# Residue replacements in a minibinder against a bacterial acetyltransferase

The target is a bacterial acetyltransferase, or possibly one domain of it.

Target sequence: MRAFNAVGYADAAGKYAILKEMLGGVGRNVLIASNVQIYTATHSVIPEERRLSGGGDACITIAKPVTIKDNAWIGGGAIILPGVTIGEGTTIGAGSVVTKDIPDRCVAIGSHCRMIRTL

Starting minibinder sequence: QDFNLRILLPSGDVLVVEIDENGNVRARLRDPDGDYDDDGVEIVRVFIDEFGRLVIIVRVRDSDGNLYRVVLYISPYELRIQIFQ

Here is the predicted structure of the unmutated complex.
């Protein structure tokens, strides 16, 4: 097989890997409003821990998957930080910065995002 | 396994983007009454950009007649949804 066919398969496999890694944690009936950003990669806040020995462009990246459980509603402009789980049926208020897990069936808003009522 | 994203538009319409395990993308528009309007949506482009992001560009005419360009950026580290009117 020529390299072109291998590239075709890699493109399909590459698309699936991206989809699974990012979207595999997004549950059923999740509603996402505009300008929502979900991040699953971060770096140490300690500058020395971010650098690889030997220099160069590379930076140490830490993967922390995000889970958004079924029936959640993510309000417009919300930012979901790495490693967060948003509970089933929970509403995240617009403009929130979600830095830690949010329980099931609640409304949470703010930066940093906090539960303000249960449903 | 298929993936499903539901994107709330300013009109209250919901853009439903389905992506199959092969990376094929389909889009449907559901109005606030729950009715689908497949004529109100067109997938303009689907590609992997130079940064390795899956980019999906959709043109939408909502139930109020407003025109949007919806751009999804999907990567191993970021999901970003931008809506341009």
């Amino acid at each position: 097989m020529r390299a072109f066919n291998a590239v075709g398969y890699a493109d399909a496999a590459g698309k699936y890997a991206i989809l699974k890694e990012m979207l595999g944690g997004v549950g059923r009936n999740v509603l996402i409003a505009s300008n929502v950003q979900i991040y699953t990669a971060t770096h140490s806040v300690i500058p020395e821990e971010r650098r690889l020995s030997g220099g160069g462009d590379a930076c140490i990246t830490i993967a922390k998957p995000v889970t958004i459980k079924d029936n959640a509603w993510i309000g417009g402009g919300a930012i979901i930080l790495p490693g967060v789980t948003i509970g089933e049926g929970t509403t995240i208020g617009a403009g929130s910065v979600v830095t830690k897990d949010i329980p099931d069936r609640c409304v949470a808003i703010g930066s940093h995002c906090r539960m303000i009522r249960t449903l | 396994q298929d993936f499903n994203l539901r994107i709330l538009l300013p009109s209250g319409d919901v853009l439903v983007v389905e992506i199959d395990e092969n990376g094929n993308v389909r889009a449907r528009l559901r109005d606030p009454d729950g009715d689908y309007d497949d004529d109100g949506v067109e997938i303009v482009r689907v590609f992997i950009d130079e940064f390795g992001r899956l980019v999906i560009i959709v043109r939408v005419r909502d139930s109020d007649g407003n025109l949007y360009r919806v751009v999804l950026y999907i990567s191993p580290y970021e999901l970003r949804i931008q809506i341009f009117q």

All structures and binding outcomes here are computed predictions, and none has been measured.

## Step 1: F3M and G52V

The starting design is the first reference. Its Phe3, in the first strand, lies against target Tyr16, Leu19, Lys20 and Leu23, while its Gly52 grazes target Ile18. With both replaced, predicted affinity is far lower, and the reference stands.

No reliable bound structure emerges. Methionine may cover the target helix less well than a ring, or valine may crowd a site that held no side chain.

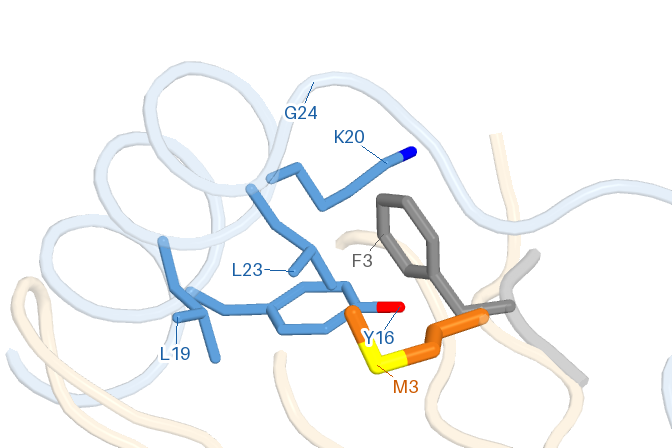
Binder replacement F3M is shown with the old side chain gray, the new one orange, and target residues including Tyr16, Leu19, Lys20 and Leu23 blue. Dashes in these pictures mark polar contacts in a single prediction; some don't hold up in repeat predictions, and the text doesn't count them.

## Step 2: E21V and I83V

Binder Glu21, in a loop, touches target Tyr16, and binder Ile83, in the last strand, touches target Ser34. The pair of replacements is predicted to boost binding and gives a new reference.

Both valines keep those contacts, and Val83 adds a backbone hydrogen bond to target Asn35, although binder Leu54 loses target Leu19. The shorter side chain at position 83 may let the strand settle closer.

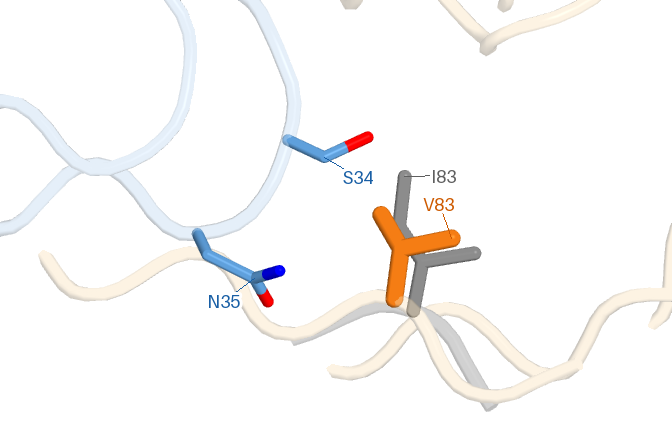
Binder replacement I83V is shown beside target Ser34 and Asn35.

## Step 3: Q1E, V21D, R30E and V83I

Binder Gln1 and Arg30 have no lasting target contact. Val21 meets target Tyr16, and Val83 meets target Ser34 and Asn35. The combination is computed to be unfavorable and is dropped.

The binder's placement becomes uncertain. The added negative charge and the return of isoleucine are both possible causes.

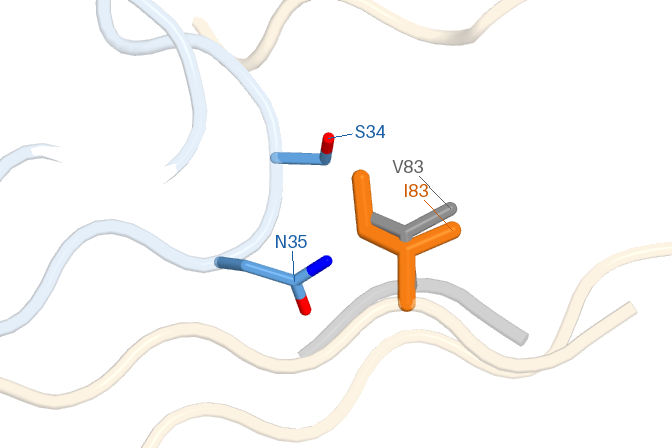
Binder replacement V83I is shown beside target Ser34 and Asn35.

## Step 4: L8F and D49E

Binder Leu8 rests against target Leu31, Ala33 and Trp73 and pairs its backbone with target Ile32, whereas binder Asp49 makes no regular contact. These replacements are predicted to diminish binding sharply, so neither is kept.

The complex cannot be modelled with confidence. Since D49E is conservative, the likelier cause is a ring too bulky for the leucine site.

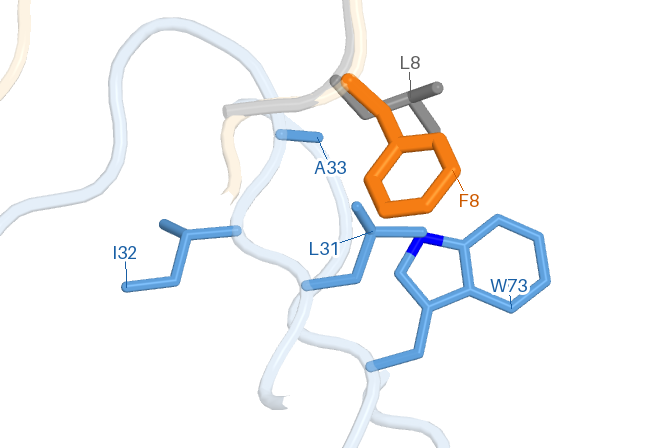
Binder replacement L8F, overlaid on the earlier design's pose, is shown with target Leu31, Ile32, Ala33 and Trp73.

## Step 5: F3I and R6K

Binder Phe3 covers target Leu19, Lys20 and Leu23. In the same strand, Arg6 lies along target Asn29 and Leu31 and bonds to the backbone of target Ile32. Predicted affinity is lower, and the reference is unchanged.

Ile3 retains the helix contacts and reaches target Tyr16, but Lys6 keeps only the backbone pairing. Elsewhere, binder Ile74 trades target Met22 for Leu19. Losing the arginine's packing may matter, as may isoleucine's different shape.

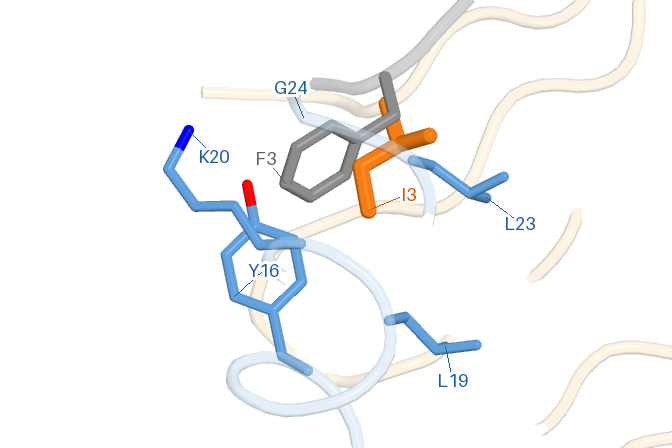
Binder replacement F3I is shown against target Tyr16, Leu19, Lys20 and Leu23.

## Step 6: V21E and I81V

Binder Val21 touches target Tyr16. Binder Ile81, in the last strand, contacts target Ile32 and pairs with the backbone of target Asn35 and Val36. Predicted affinity is higher, and this variant becomes the reference.

Val81 preserves those interactions, Glu21 only brushes Tyr16, and binder Ile48 gains target Tyr9. A smaller residue at 81 may ease strand pairing. The return to glutamate also suggests that Val21 is not essential to the gain in step 2.

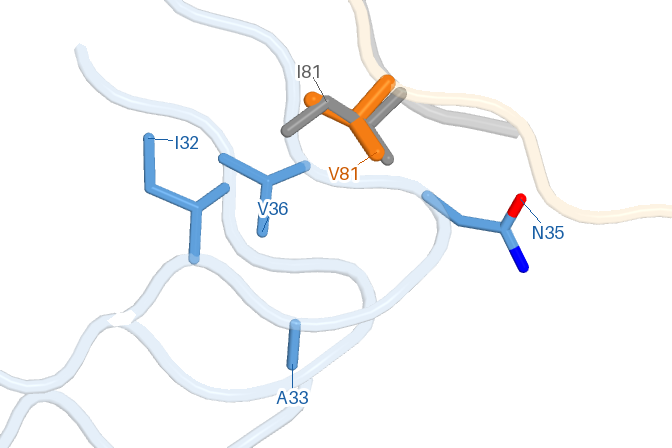
Binder replacement I81V is shown with target Ile32, Ala33, Asn35 and Val36.

## Step 7: S75T and P76E

In the loop before the binder's last strand, Ser75 skims target Ile18 and Met22. Pro76 contacts target Ile18 and Glu21, and its backbone bonds to target Thr40. The change is computed to be unfavorable and is set aside.

The new residues keep these contacts, but binder Arg6, Leu8 and Ile48 lose target Leu31, Ala33 and Tyr9, respectively. The altered loop may shift how the whole binder sits.

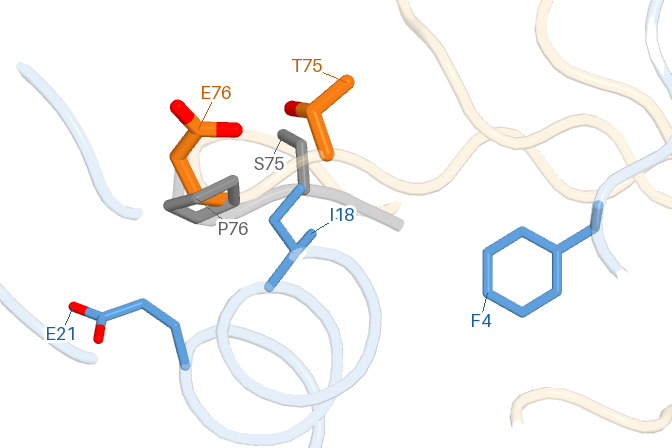
Binder replacements P76E and S75T are shown near target Phe4, Ile18 and Glu21.

## Step 8: I7W and E78F

Binder Ile7, in the first strand, lightly touches target Ile32, and Glu78, in the last, leans on target Tyr39. With aromatic residues at both sites, predicted affinity is much lower, and the reference holds.

No dependable binding arrangement is found. Either large side chain could obstruct the approach of its strand, but there are no contacts to confirm this.

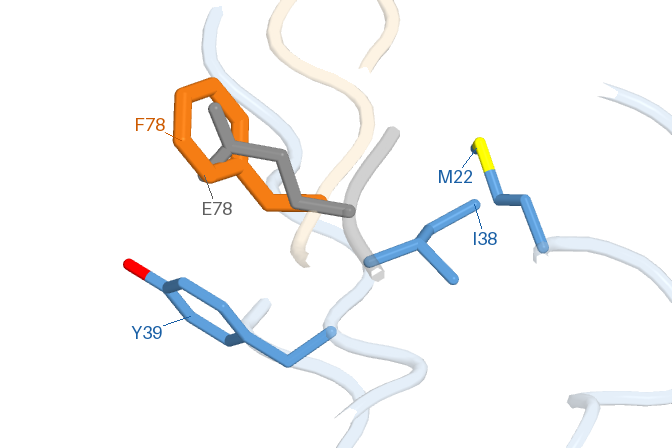
Binder replacement E78F is shown with target Met22, Ile38 and Tyr39.

## Step 9: E78D and L79Y

Binder Glu78 touches target Tyr39, while its neighbor Leu79 sits against target Met22 and Ile38 and pairs with the Ile38 backbone. The replacements are predicted to diminish binding and are not retained.

Both positions keep their partners, and Tyr79 also reaches target Ile32. However, binder Arg80 loses its hydrogen bond to target Gln37, and binder Ile48 leaves target Tyr9. Fitting a large, polar-tipped ring into this nonpolar site may displace other parts of the interface.

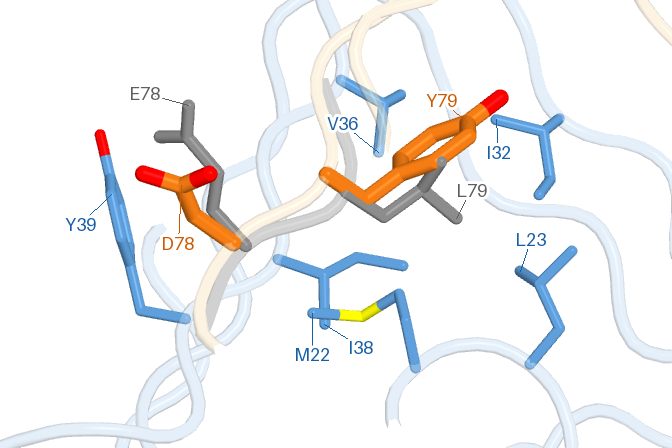
Binder replacements L79Y and E78D are shown among target Met22, Ile32, Ile38 and Tyr39.

## Step 10: F3I and L5M

Binder Phe3 spans target Tyr16, Leu19, Lys20 and Leu23, and binder Leu5 also meets Leu23. Predicted affinity is lower for this pair, which is discarded.

Ile3 no longer reaches Leu23, Met5 has no stable partner, and binder Ile74 loses Leu23 too. Uncovering this hydrophobic target residue plausibly explains the decline.

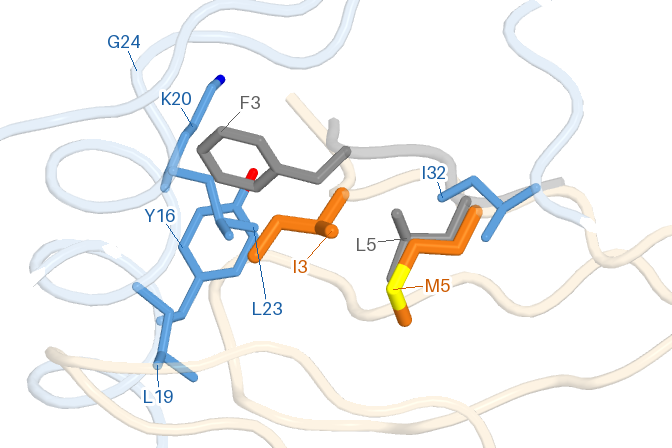
Binder replacements F3I and L5M are shown with target Tyr16, Leu19, Lys20, Leu23 and Ile32.

## Step 11: L8Y and L79M

Binder Leu8 contacts target Ala33 and Trp73, and binder Leu79 contacts target Met22 and Ile38. Each also pairs with the target backbone. Replacing both is computed to be strongly unfavorable, so the leucines stay.

The prediction yields no trustworthy complex. As in step 4, an aromatic ring at position 8 may be too large, though Met79 could contribute.

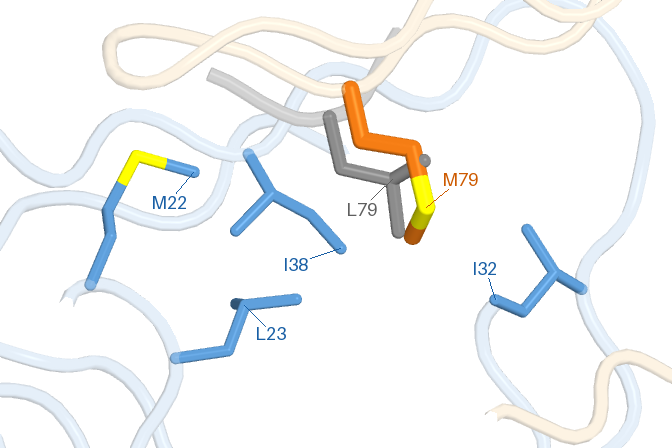
Binder replacement L79M is shown among target Met22, Leu23, Ile32 and Ile38.

## Step 12: P76E and R80L

Binder Pro76 touches target Ile18 and Glu21 and bonds to target Thr40. Binder Arg80 lies against target Gln37 and hydrogen-bonds to it. Together the replacements are predicted to boost binding, and both enter the reference.

Leu80 gives up the hydrogen bond but covers target Tyr39 as well as Gln37, while Glu76 keeps Ile18 and Thr40. Binder Ile48 and Leu54 gain target Lys15 and Tyr9, respectively. Because P76E also appears in the unfavorable step 7, leucine packing against the tyrosine is the likelier benefit, though it is not isolated.

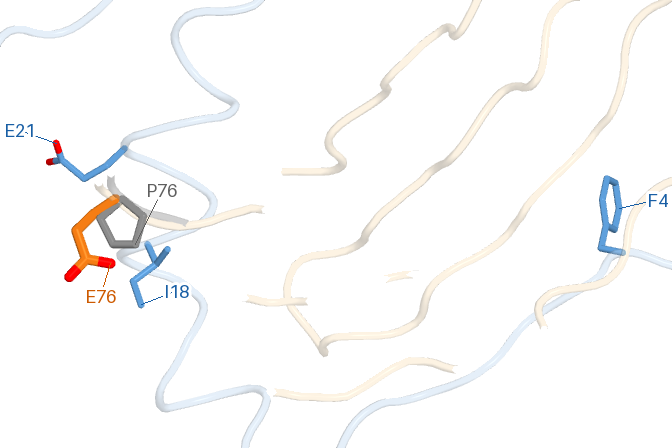
Binder replacement P76E is shown near target Phe4, Ile18 and Glu21.

## Step 13: E42Q and L79I

Binder Glu42, in the fourth strand, has no persistent target contact, whereas Leu79 engages target Met22 and Ile38. Predicted affinity is far lower, and the reference remains.

Ile79 has the same partners and Gln42 still has none, so the contacts do not explain the loss. One possibility is that the site at 79 is sensitive to shape and suits leucine better than an isomer branched next to the backbone.

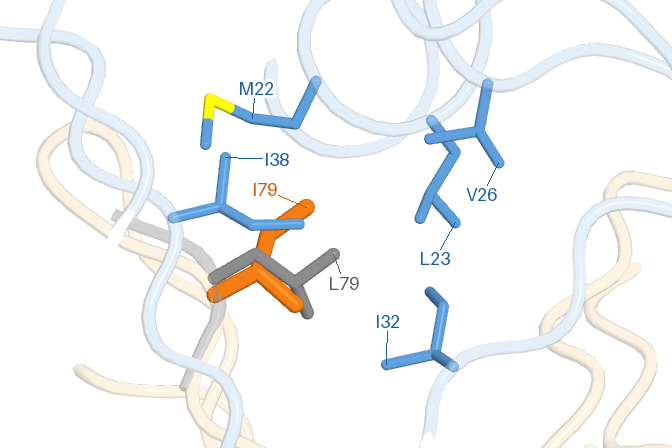
Binder replacement L79I is shown among target Met22, Leu23, Val26, Ile32 and Ile38.

## Step 14: A27I and E76I

Binder Ala27, in the third strand, grazes target Asn5, and binder Glu76 meets target Ile18 and Thr40. The two isoleucines are predicted to diminish binding greatly and are rejected.

Ile76 adds target Glu21, but Ile27 makes no lasting contact. Binder Val46 loses target Tyr9, and Val83 loses its bond to target Asn35. Extra bulk at either site may disturb the binder's seating.

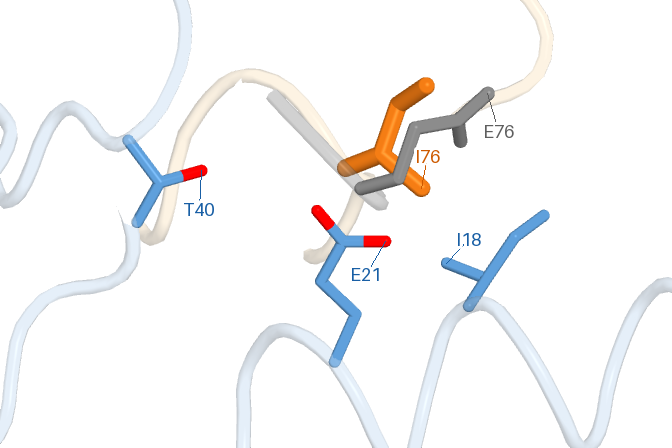
Binder replacement E76I is shown with target Ile18, Glu21 and Thr40.

## Step 15: E76A, L80N, V81I and F84L

Binder Glu76 rests on target Ile18, Leu80 on target Gln37 and Tyr39, and Val81 on target Ile32, while binder Phe84 has no regular partner. This set is computed to be highly unfavorable and is not carried forward.

The backbone bonds at these positions survive, but Ala76 loses Ile18 and Asn80 loses Tyr39. Reduced side-chain packing is a reasonable explanation, although no single replacement can be blamed.

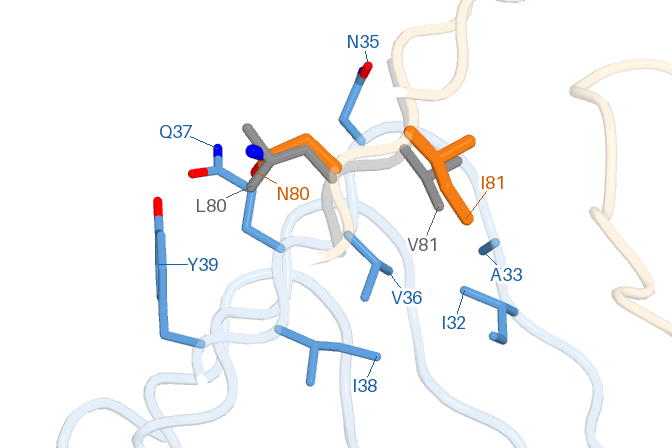
Binder replacements V81I and L80N are shown along target Ile32, Asn35, Val36, Gln37 and Tyr39.

## Step 16: Q1S, F3L, N24W and Q82D

Binder Gln1, Asn24 and Gln82 only brush target Tyr16, Val7 and Asn35, respectively. Binder Phe3 covers target Tyr16, Leu19, Lys20 and Leu23. Predicted affinity is higher, and all four replacements join the reference.

Trp24 now lies across target Ala6, Val7 and Gly8, and Ser1 makes a backbone hydrogen bond to target Tyr16. Leu3 and Asp82 keep their predecessors' contacts. The broad indole may help by covering a target strand with small side chains, and the new bond may share the credit.

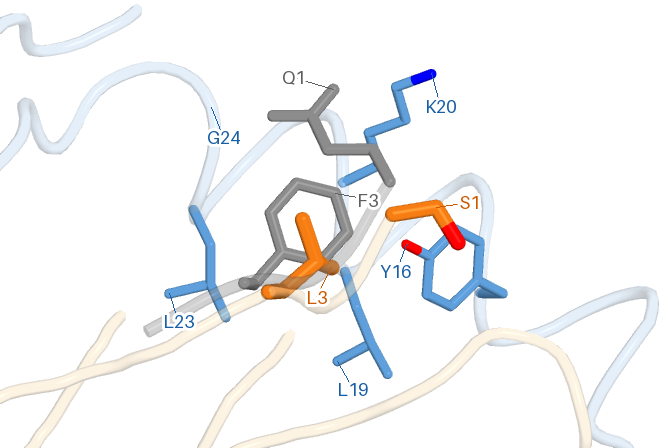
Binder replacements F3L and Q1S are shown against target Tyr16, Leu19, Lys20 and Leu23.

## Step 17: L3F and E42R

Binder Leu3 contacts target Tyr16, Leu19, Lys20 and Leu23, and binder Glu42 just reaches target Asn5. Predicted affinity is essentially unchanged, so the reference is kept.

Both new residues make the same contacts as the old. Unless opposing effects cancel, position 3 accepts leucine and phenylalanine about equally, and position 42 tolerates either charge.

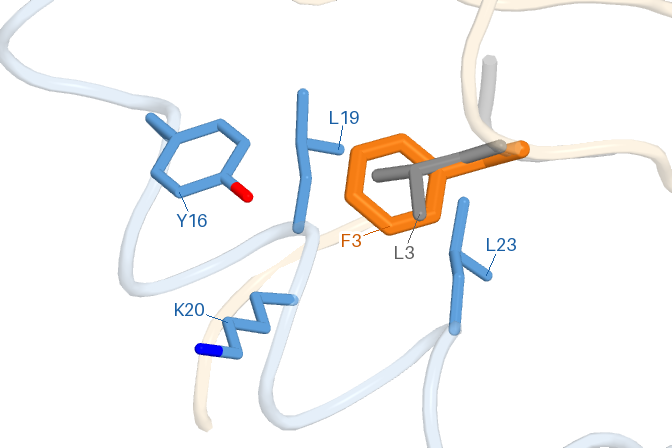
Binder replacement L3F is shown against target Tyr16, Leu19, Lys20 and Leu23.

## Step 18: L3M and V46I

Binder Leu3 occupies the same helical patch, and Val46, in the fourth strand, sits against target Val7 and Tyr9. The pair is predicted to diminish binding and is not adopted.

Met3 keeps the helix contacts, but Ile46 only skims its partners, and binder Ser1 loses its bond to target Tyr16. The longer side chains may fit less snugly at either site.

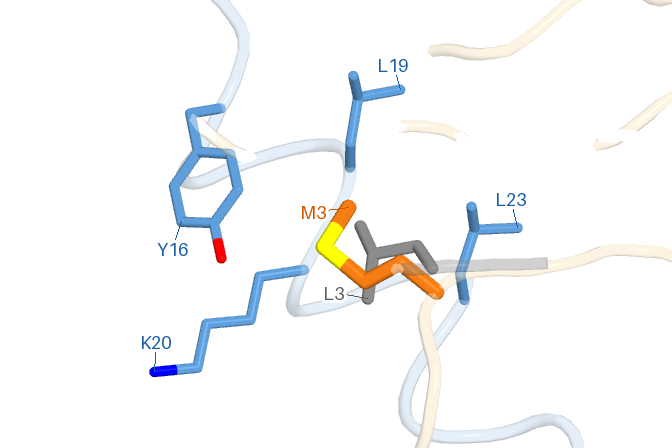
Binder replacement L3M is shown against target Tyr16, Leu19, Lys20 and Leu23.

## The design with Q1S, F3L, N24W, P76E, R80L, I81V, Q82D and I83V

The best design is the reference from step 16. Its predicted affinity is far higher than that of the start, and its interface is modelled with confidence.

Final sequence: SDLNLRILLPSGDVLVVEIDENGWVRARLRDPDGDYDDDGVEIVRVFIDEFGRLVIIVRVRDSDGNLYRVVLYISEYELLVDVFQ

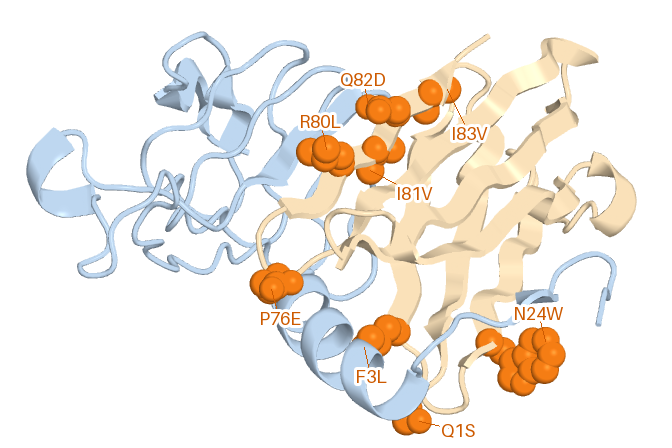
The whole final complex is shown with the target pale blue, the binder pale orange, and side chains that differ from the start as orange spheres.

## What this target wants from a binder

The predictions favor a binder that pairs its backbone with several stretches of the target. Binder Arg6 and Leu8 pair with target Ile32, and binder Gly23, Val25 and Ala27 with target Tyr9, Val7 and Asn5. Binder Tyr77, Leu79 and Val81 pair with the target segment from Asn35 to Ala41.

Around this framework, the favored side chains are mostly nonpolar and closely sized. Leucine or phenylalanine at binder position 3, together with Leu5, covers the target helix around Leu23. Leucine suits position 8 beside target Trp73, position 79 against target Met22 and Ile38, and position 80 over target Tyr39. Valine is favored at 46, 81 and 83, and tryptophan at 24, while glutamate at 76 keeps contact with target Ile18.

The predictions argue against aromatic residues at binder position 8, isoleucine or methionine at 3, the tested substitutes for Leu79, and added bulk at 7, 27, 52 or 78. Because every step combines replacements, these preferences are inferences, best supported at positions 3, 8 and 79, where different variants agree.